# Substitutions in an antibody Fv against a Methylococcales rhodanese

The starting design was an antibody Fv modelled against a rhodanese protein from Methylococcales. All structures and binding outcomes described here were computed, not measured.

Target sequence: MIDVKEDFVLIDAHPTEEYNLAYIDGARHFGFQSNHLGNWEKDVAMPNNPTKEDYRAVLGSDKNKKIVIYCGLTKCGRSHNAASWAKKLGYTNLYRMPGGISAWIDAGYSYKTNLNK

Starting design: VH: DVQLQESGPSLVKPSQTLSLTCSVTGDPDDDEYWSWIRKFPGNRLEYMGYVYLGRLTYYNPSLKSRISITRDTSKNQYYLDLNSVTTEDTATYYCANLRRGYWGQGTLVTVSA VL: DIVLTQSPATLSVTPGNSVSLSCRASQSVGSFLHWYQQKSHESPRLLIKYATNLESGIPSRFRGRGRGTRFRLSINSVETEDFGMYFCQQSLYYPYTFGGGTKLEIK

Structure prediction before any mutation:
Amino acid sequence: MIDVKEDFVLIDAHPTEEYNLAYIDGARHFGFQSNHLGNWEKDVAMPNNPTKEDYRAVLGSDKNKKIVIYCGLTKCGRSHNAASWAKKLGYTNLYRMPGGISAWIDAGYSYKTNLNK
Amino acid sequence: DVQLQESGPSLVKPSQTLSLTCSVTGDPDDDEYWSWIRKFPGNRLEYMGYVYLGRLTYYNPSLKSRISITRDTSKNQYYLDLNSVTTEDTATYYCANLRRGYWGQGTLVTVSA
Amino acid sequence: DIVLTQSPATLSVTPGNSVSLSCRASQSVGSFLHWYQQKSHESPRLLIKYATNLESGIPSRFRGRGRGTRFRLSINSVETEDFGMYFCQQSLYYPYTFGGGTKLEIK
Repeated sequence: MIDVKEDFVLIDAHPTEEYNLAYIDGARHFGFQSNHLGNWEKDVAMPNNPTKEDYRAVLGSDKNKKIVIYCGLTKCGRSHNAASWAKKLGYTNLYRMPGGISAWIDAGYSYKTNLNK
Repeated sequence: DVQLQESGPSLVKPSQTLSLTCSVTGDPDDDEYWSWIRKFPGNRLEYMGYVYLGRLTYYNPSLKSRISITRDTSKNQYYLDLNSVTTEDTATYYCANLRRGYWGQGTLVTVSA
Repeated sequence: DIVLTQSPATLSVTPGNSVSLSCRASQSVGSFLHWYQQKSHESPRLLIKYATNLESGIPSRFRGRGRGTRFRLSINSVETEDFGMYFCQQSLYYPYTFGGGTKLEIK
């Protein structure tokens, strides 16, 4: 990150199990499948059948706020799927993080895990 | 379509290292983690561990320091090394992408003198 | 480790009848419980994710229910291709663990 601290929402688009393996500190979580089918129930990769309203809560009330979405190693269908649904829900300032969490780790930045024992 | 295939020896002597290869074919367009699972005689399944993003690993504590899971980025292959095997390591070994529910066909490895 | 106990160990059924298979966890796994089928000489096949979500391509006669510590897999009107092993797997705690399996066989 440059010296200017930018206020944005960071979204991890991994399914829950992969999110628990490694995520960027401060990321909010909502998992999506790799393939964008345009069907909410088929596109979401989360337990407990969350709704579009649950996703809105993760994205936040300000539809113009900068939102950055990531997943794994390279260009990831999950982050595309997450962005596509956010756009359908009226969010206008969407970005995908190139190289995903793998590039974050390669750059030496810290990450968190939620491995339950 | 992602497909997985295990390869390696079917017979290993006690105290040796069991080494298996998982070859991955298809066009994965998102991150994957790759797991090894084994099925003992009597149908008991044991999760052995994973490699994630080619560098982050987890190993079942039951295997202690005997296990290593590694990646060859140039060949789209993942490896299992299990050191110091005994007859209790006789099992069918699977590589798997549990996220997508894909498993290899499995390979039976017998540990016998 | 989370122990998954499946019952019954073997279930004999005449095709056309319905069955229910049980998986009980030693502590809550929430909805992080998945069902697999494994036929003789085949790889495991994912049927249901997150307790209730039927995988694409799996017949609608399969249904998953449950949350926490108690889970069931139902098969309405069993067909001949359904015979084989069924096991549950949890993904909330490491190491991931599997149930001991239920063998579904023809009566």

Antibody residues are marked HC (heavy chain) or LC (light chain), and unmarked residues belong to the target. Numbering runs sequentially along each chain.

The Fv sat across the target helix carrying E17, E18 and L21. HC Y33, HC Y50, HC Y52 and LC Y94 gathered around L21, HC R99 formed a salt bridge with E18, and LC Y50 and LC S91 hydrogen-bonded to E17. Further out, HC D30 paired with R78 and HC R55 with D106, while the light chain reached the M46–N48 loop and the target's C-terminal tail.

## 1. HC Y52R

HC Y52, in CDR-H2, hydrogen-bonded to H14 and lay against L21. With arginine there, the predicted effect was strongly negative. The mutant could not be placed reliably on the target, so its contacts are unknown, but a flexible, charged side chain was probably a poor replacement for a ring beside leucine.

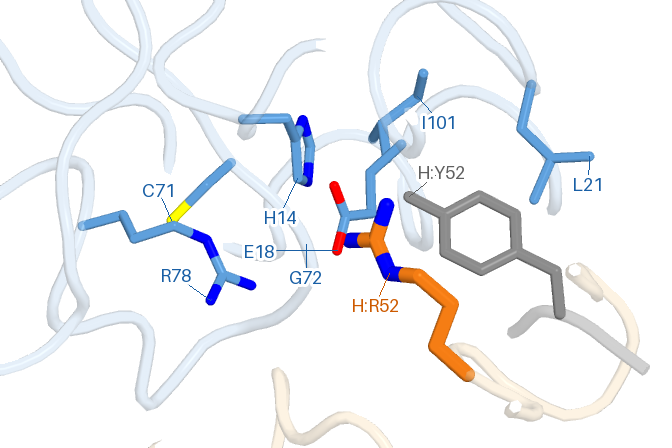
HC Y52R, with the old side chain in gray, the new one in orange and target residues, including H14, E18 and L21, in blue. Here and below, any dashes link polar atoms that lie close in one sampled model; the discussion ignores those that don't recur across predictions.

## 2. HC Y52W

The same tyrosine, touching H14 and L21, became tryptophan. The predicted effect was positive, making this the best design so far. The indole contacted H14, E18, L21 and A22, and its broader surface probably outweighed the lost hydrogen bond. Nearby, R78 exchanged its salt bridge with HC D30 for bridges with HC D31 and HC E32.

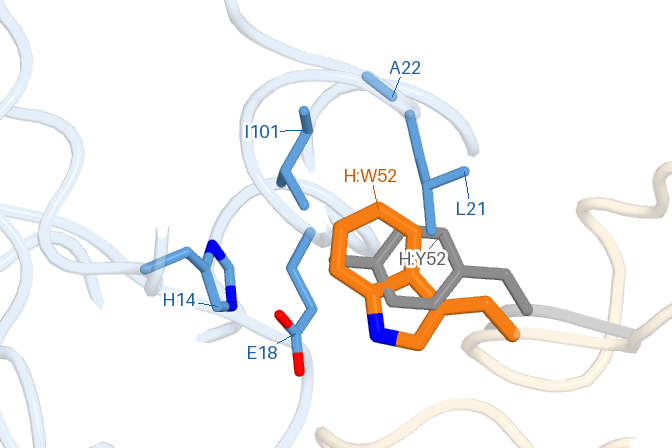
HC Y52W among H14, E18, L21 and A22.

## 3. LC G30E

LC G30, in CDR-L1, had no consistent contact with the target. Glutamate had a positive predicted effect and was carried forward. It found no lasting partner either, although HC R55 gained a hydrogen bond to the S102 backbone and HC D31 lost its bridge to R78. These contacts do not explain the gain.

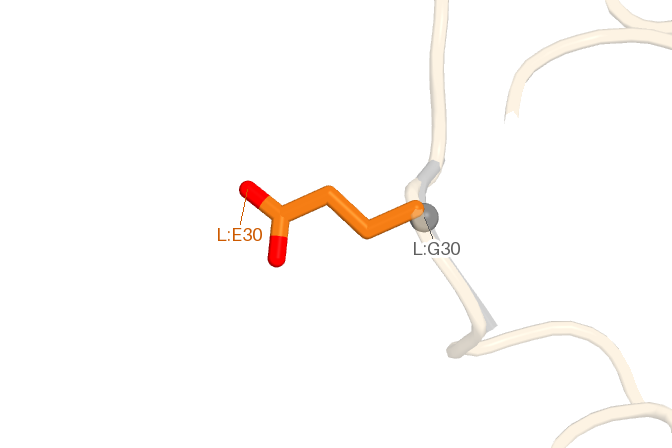
LC G30E, with no target residue near enough to show.

## 4. HC Y50L, HC R55K and LC F32H

HC Y50 touched L21, HC R55 engaged D106 and the S102 backbone, and LC F32 rested against T16, E17 and P47. Together the substitutions had a positive predicted effect, and all three joined the best design so far.

HC K55 kept the arginine's interactions and added a hydrogen bond to the S102 side chain, while LC H32 touched only T16. HC L50 still met L21, which lost LC Y94 but gained both packing and a backbone hydrogen bond from HC Y58. A better fit around L21 or S102 may have helped, though no single substitution can be credited.

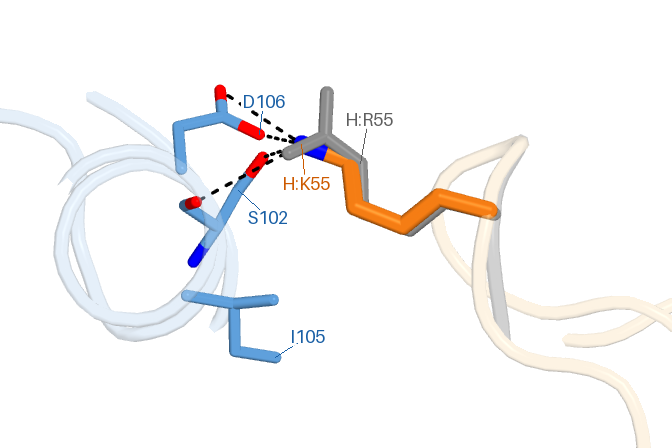
HC R55K beside S102, I105 and D106.

## 5. LC L92W

LC L92, in CDR-L3, only grazed N20. The predicted effect of tryptophan was neutral, and it was not kept. It lay against K117 and hydrogen-bonded to it through its own backbone, but contact with a potentially mobile terminal residue may be worth little.

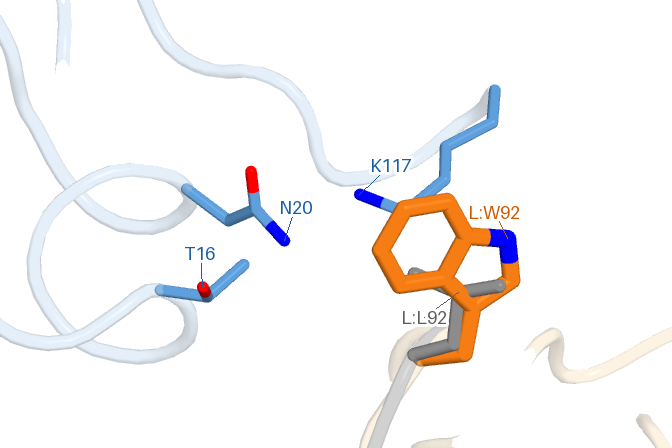
LC L92W with T16, N20 and K117.

## 6. HC K55R, LC N53Y and LC Y96G

HC K55 held S102 and D106, LC N53 brushed M46 and N49, and LC Y96 lightly touched E17 and L21. The combination was neutral in predicted effect and was set aside. HC R55 preserved the D106 salt bridge without the S102 hydrogen bonds, LC Y53 hydrogen-bonded to N49, and LC G96 had no stable partner. Gains and losses may have cancelled.

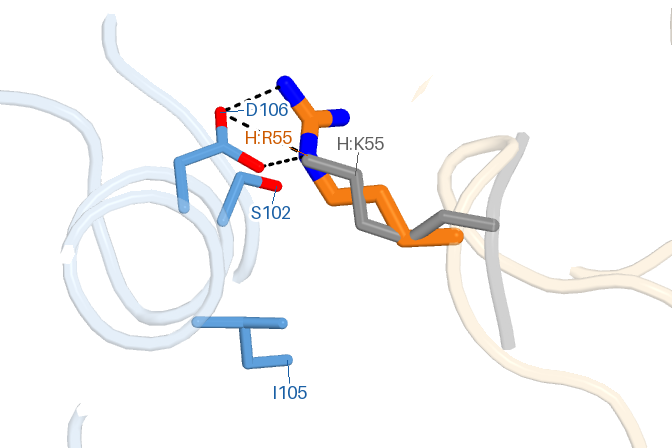
HC K55R beside S102, I105 and D106.

## 7. HC D30V

HC D30 by now made only glancing contact with L73. Valine had no appreciable predicted effect, so aspartate stayed. The new side chain settled against L73, a reasonable hydrophobic pairing that was perhaps too peripheral to matter.

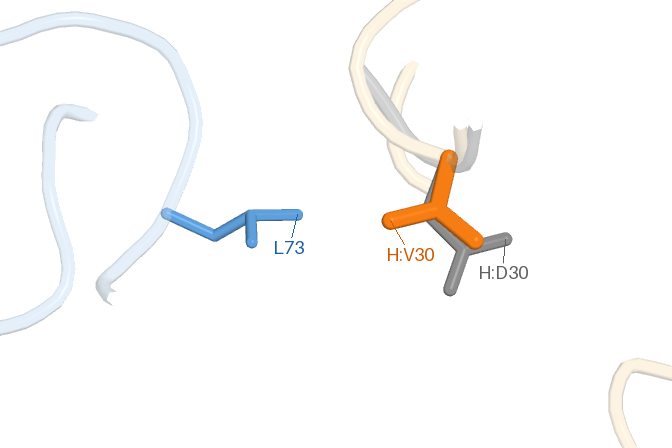
HC D30V next to L73.

## 8. LC Y94W

LC Y94 lay against L115, and their backbones shared a hydrogen bond. Enlarging it to tryptophan gave a neutral predicted effect and was not adopted. Both interactions persisted and none was added, suggesting that the extra ring had nothing useful to cover.

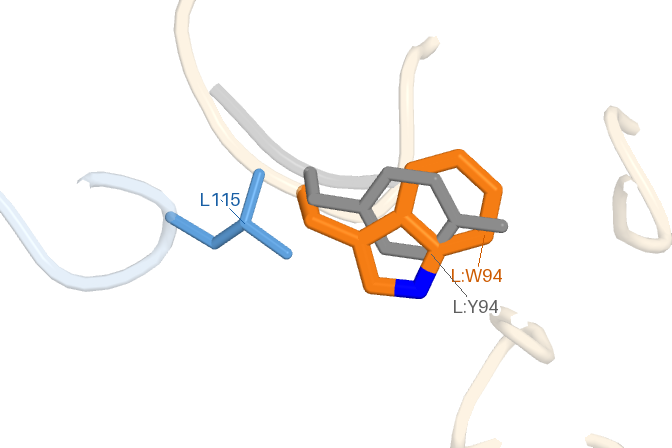
LC Y94W next to L115.

## 9. HC Y58W, LC S91D and LC Y94V

HC Y58 touched L21 and L115 and hydrogen-bonded to the L21 backbone, LC S91 hydrogen-bonded to E17, and LC Y94 held L115. This mutant's predicted effect was negative, and it was dropped.

HC W58 lost steady contact, LC V94 only skimmed L21 and L115, and LC D91 put a carboxylate close to E17. Charge repulsion and poorer coverage of the leucines are both plausible causes, but they cannot be separated here.

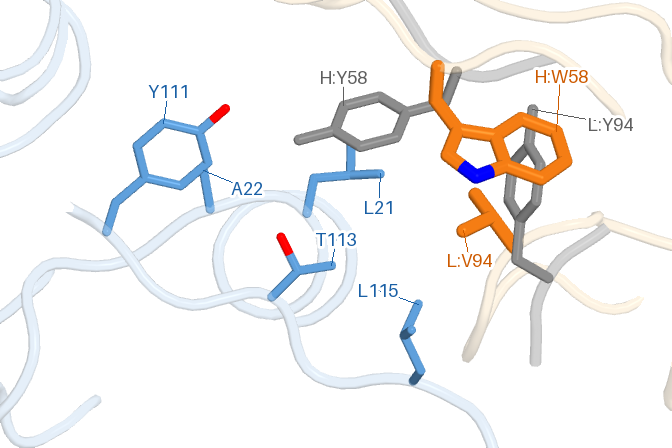
HC Y58W and LC Y94V near L21, Y111 and L115.

## 10. HC R99Y

HC R99, in CDR-H3, touched P15 and formed salt bridges with E17 and E18, but also sat near the like-charged R78. With tyrosine the predicted effect was neutral, and arginine remained. The ring kept the P15 contact and hydrogen-bonded to Q33. That bond, with less repulsion at this position, may have offset the lost bridges.

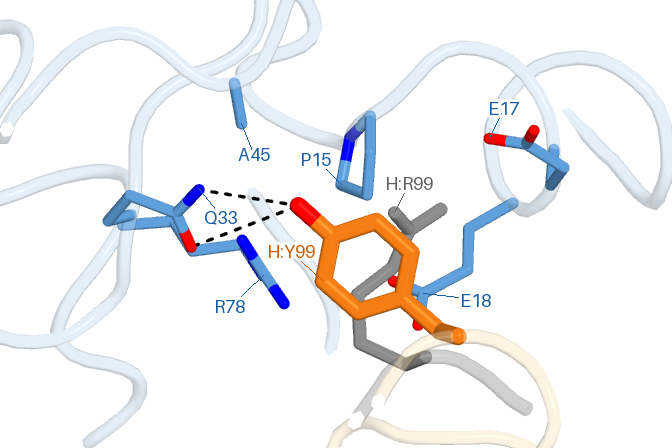
HC R99Y among P15, E17, E18, Q33 and R78.

## 11. LC Y93I

LC Y93 leaned on K117 and hydrogen-bonded to its backbone. Isoleucine had a negligible predicted effect and was not retained. It made only faint contact with L115 and K117, again suggesting that the target's last residue contributed little.

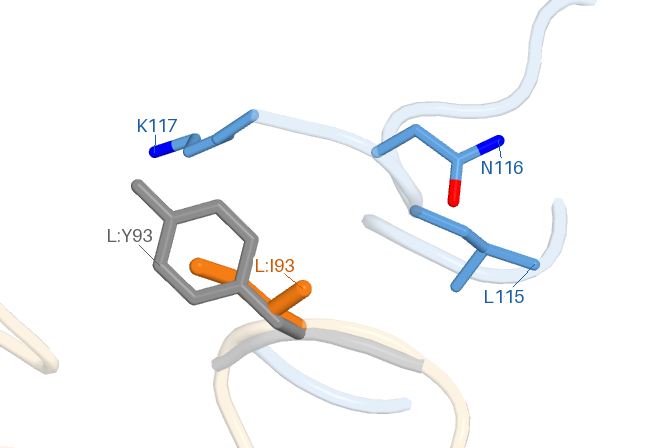
LC Y93I alongside L115, N116 and K117.

## 12. LC H32Y

LC H32 rested against T16. The predicted effect of tyrosine was neutral, leaving histidine in place. Tyrosine added a hydrogen bond to T16 and reached P47, as did LC S31. The contacts do not explain why these additions brought no benefit.

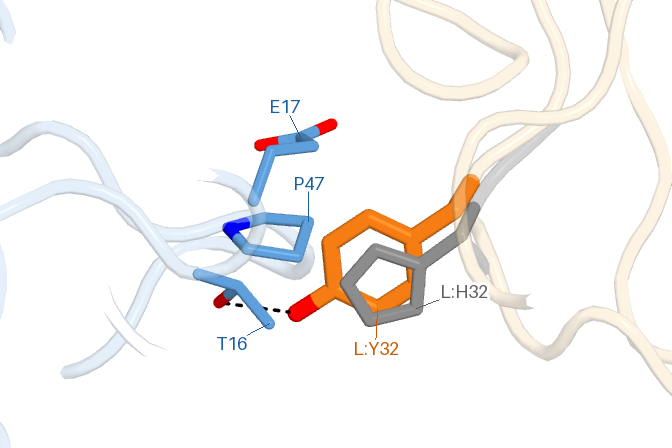
LC H32Y with T16, E17 and P47.

## 13. LC Y93G

This substitution removed the side chain with which LC Y93 contacted K117. It proved neutral in predicted effect and was not carried forward. Glycine made no persistent contact, so the tyrosine seemed dispensable. As in the isoleucine mutant, however, LC H32 gained a hydrogen bond to E17 that might have compensated.

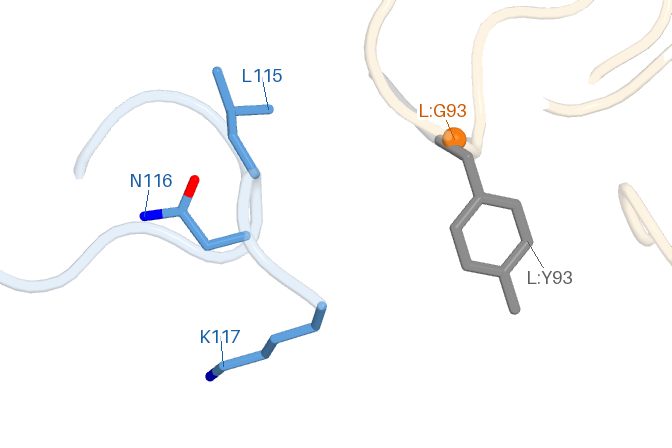
LC Y93G alongside L115, N116 and K117.

## 14. LC Y94L

Leucine replaced LC Y94, which met L115 through both packing and a backbone hydrogen bond. There was essentially no predicted effect, and tyrosine stayed. Leucine kept the packing without the hydrogen bond, while HC Y58 released L21. A sizeable hydrophobic side chain against L115 apparently sufficed.

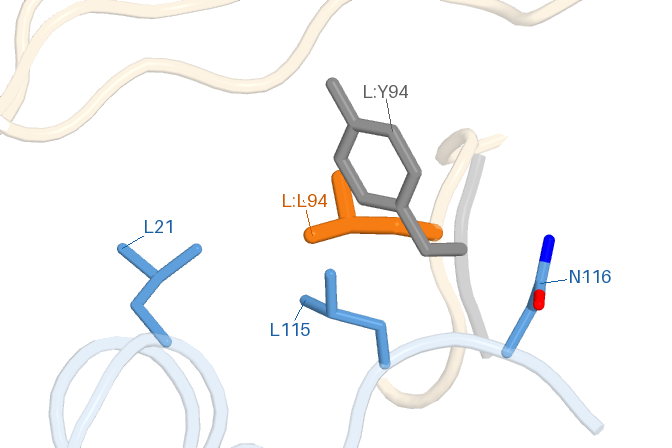
LC Y94L near L21, L115 and N116.

## 15. HC Y33I

HC Y33, in CDR-H1, lay across E17, E18 and L21. Isoleucine had a negative predicted effect and was rejected. It touched the same residues, but HC R99 lost its salt bridge to E17, and HC E32 sat close to the like-charged E18. The flat ring may have organized these charged neighbours in a way that a shorter, branched side chain could not.

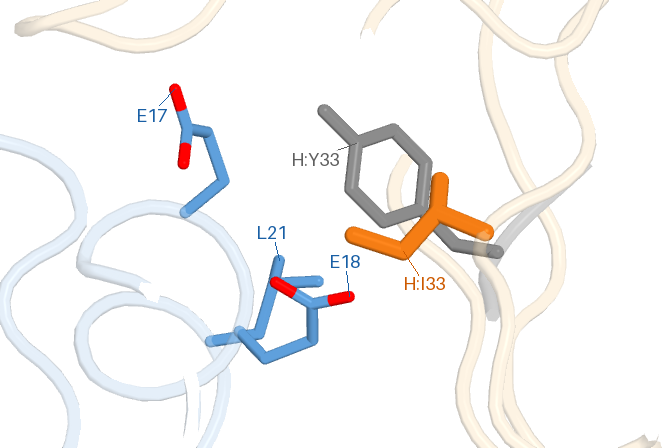
HC Y33I against E17, E18 and L21.

## 16. HC L50V, HC R99K and LC Y94R

HC L50 touched L21, HC R99 bridged E17 and E18, and LC Y94 lay against L115. Here the predicted effect was strongly negative, and the best design so far stood.

HC V50 scarcely reached L21, HC K99 retained only the E18 bridge, and LC R94 left L115 for backbone bonds to E17, N116 and K117. HC D31 also lost its hydrogen bonds to H14 and G72 and approached E18. Weaker hydrophobic packing and a disturbed CDR-H1 probably both contributed, though each substitution's share is unknown.

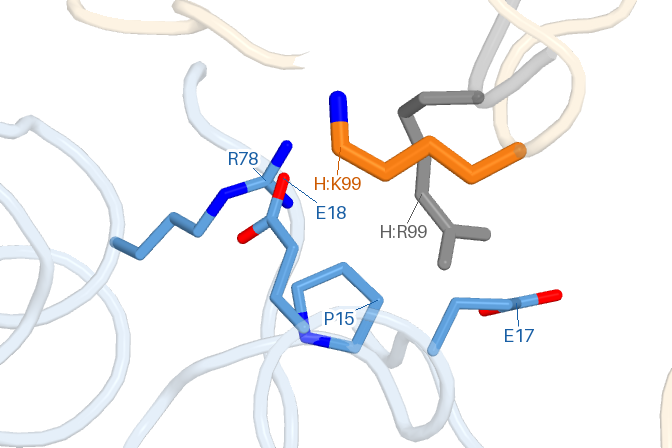
HC R99K among P15, E17, E18 and R78.

## 17. HC L50Y, HC W52F and HC L53I

HC L50 contacted L21, HC W52 covered H14, E18, L21 and A22, and HC L53 touched G72, L73 and S102. Changing them together had a strongly negative predicted effect, and the mutant was discarded.

HC Y50 still met L21, but HC F52 missed A22 and HC I53 kept only S102. HC Y58 lost L21 and HC R99 lost its E17 bridge, although new salt bridges formed elsewhere. Looser CDR-H2 packing is a likely explanation, without pointing to any one substitution.

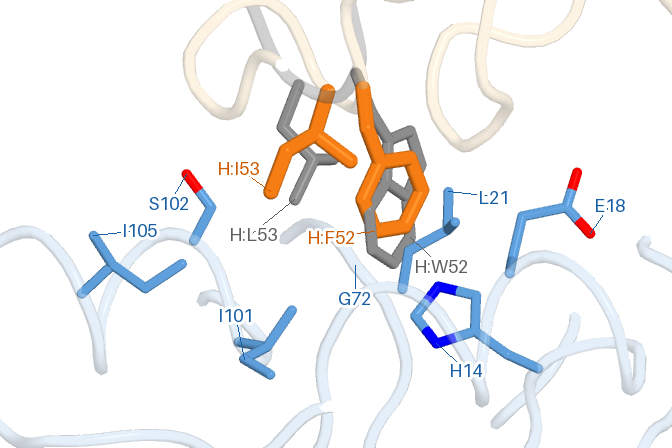
HC W52F and HC L53I near H14, E18, L21, G72 and S102.

## The final design and what the target favors

The best design overall was mutant 4, carrying HC Y50L, HC Y52W, HC R55K, LC G30E and LC F32H. Relative to the start, their combined predicted effect was strongly positive, and the interface was modelled with confidence.

Final design: VH: DVQLQESGPSLVKPSQTLSLTCSVTGDPDDDEYWSWIRKFPGNRLEYMGLVWLGKLTYYNPSLKSRISITRDTSKNQYYLDLNSVTTEDTATYYCANLRRGYWGQGTLVTVSA VL: DIVLTQSPATLSVTPGNSVSLSCRASQSVESHLHWYQQKSHESPRLLIKYATNLESGIPSRFRGRGRGTRFRLSINSVETEDFGMYFCQQSLYYPYTFGGGTKLEIK

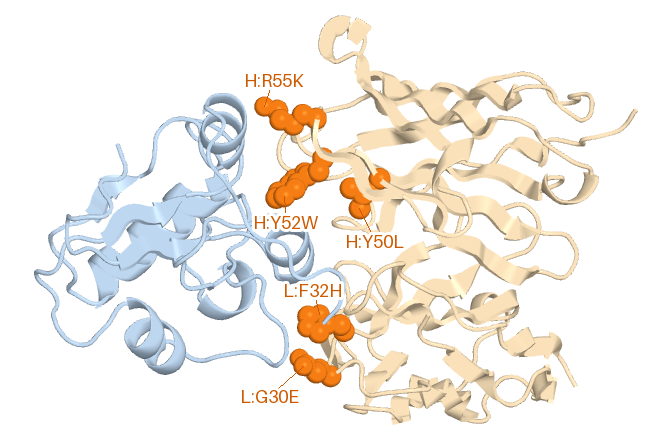
The final complex, with the target in pale blue, the binder in pale orange and side chains that differ from the start as orange spheres.

The predictions favor close packing around H14 and the helix bearing E17, E18 and L21. The clearest preferences are tryptophan at HC 52 and tyrosine over isoleucine at HC 33, each shown by a single substitution. Leucines at HC 50 and HC 53 and tyrosine at HC 58 complete this surface, though they changed only in combinations. At LC 94, tyrosine, tryptophan and leucine all serve to cover L115.

Around that core, the favored design offers polar partners: uncharged hydrogen-bond donors at LC 50 and LC 91 for E17, aspartate at HC 31 for H14 and G72, an acidic CDR-H1 residue for R78, and a basic residue at HC 55 for D106. Glutamate is favored at LC 30 for reasons that remain unclear.

The predictions argue against arginine at HC 52 and, less certainly, against placing an acid beside E17 or giving up hydrophobic contact with L21 and L115. Extra contacts from HC 30, LC 32 and LC 92 brought no predicted gain, and LC 93 tolerated even glycine, so the fit around the helix appears to matter more than added contacts at the rim.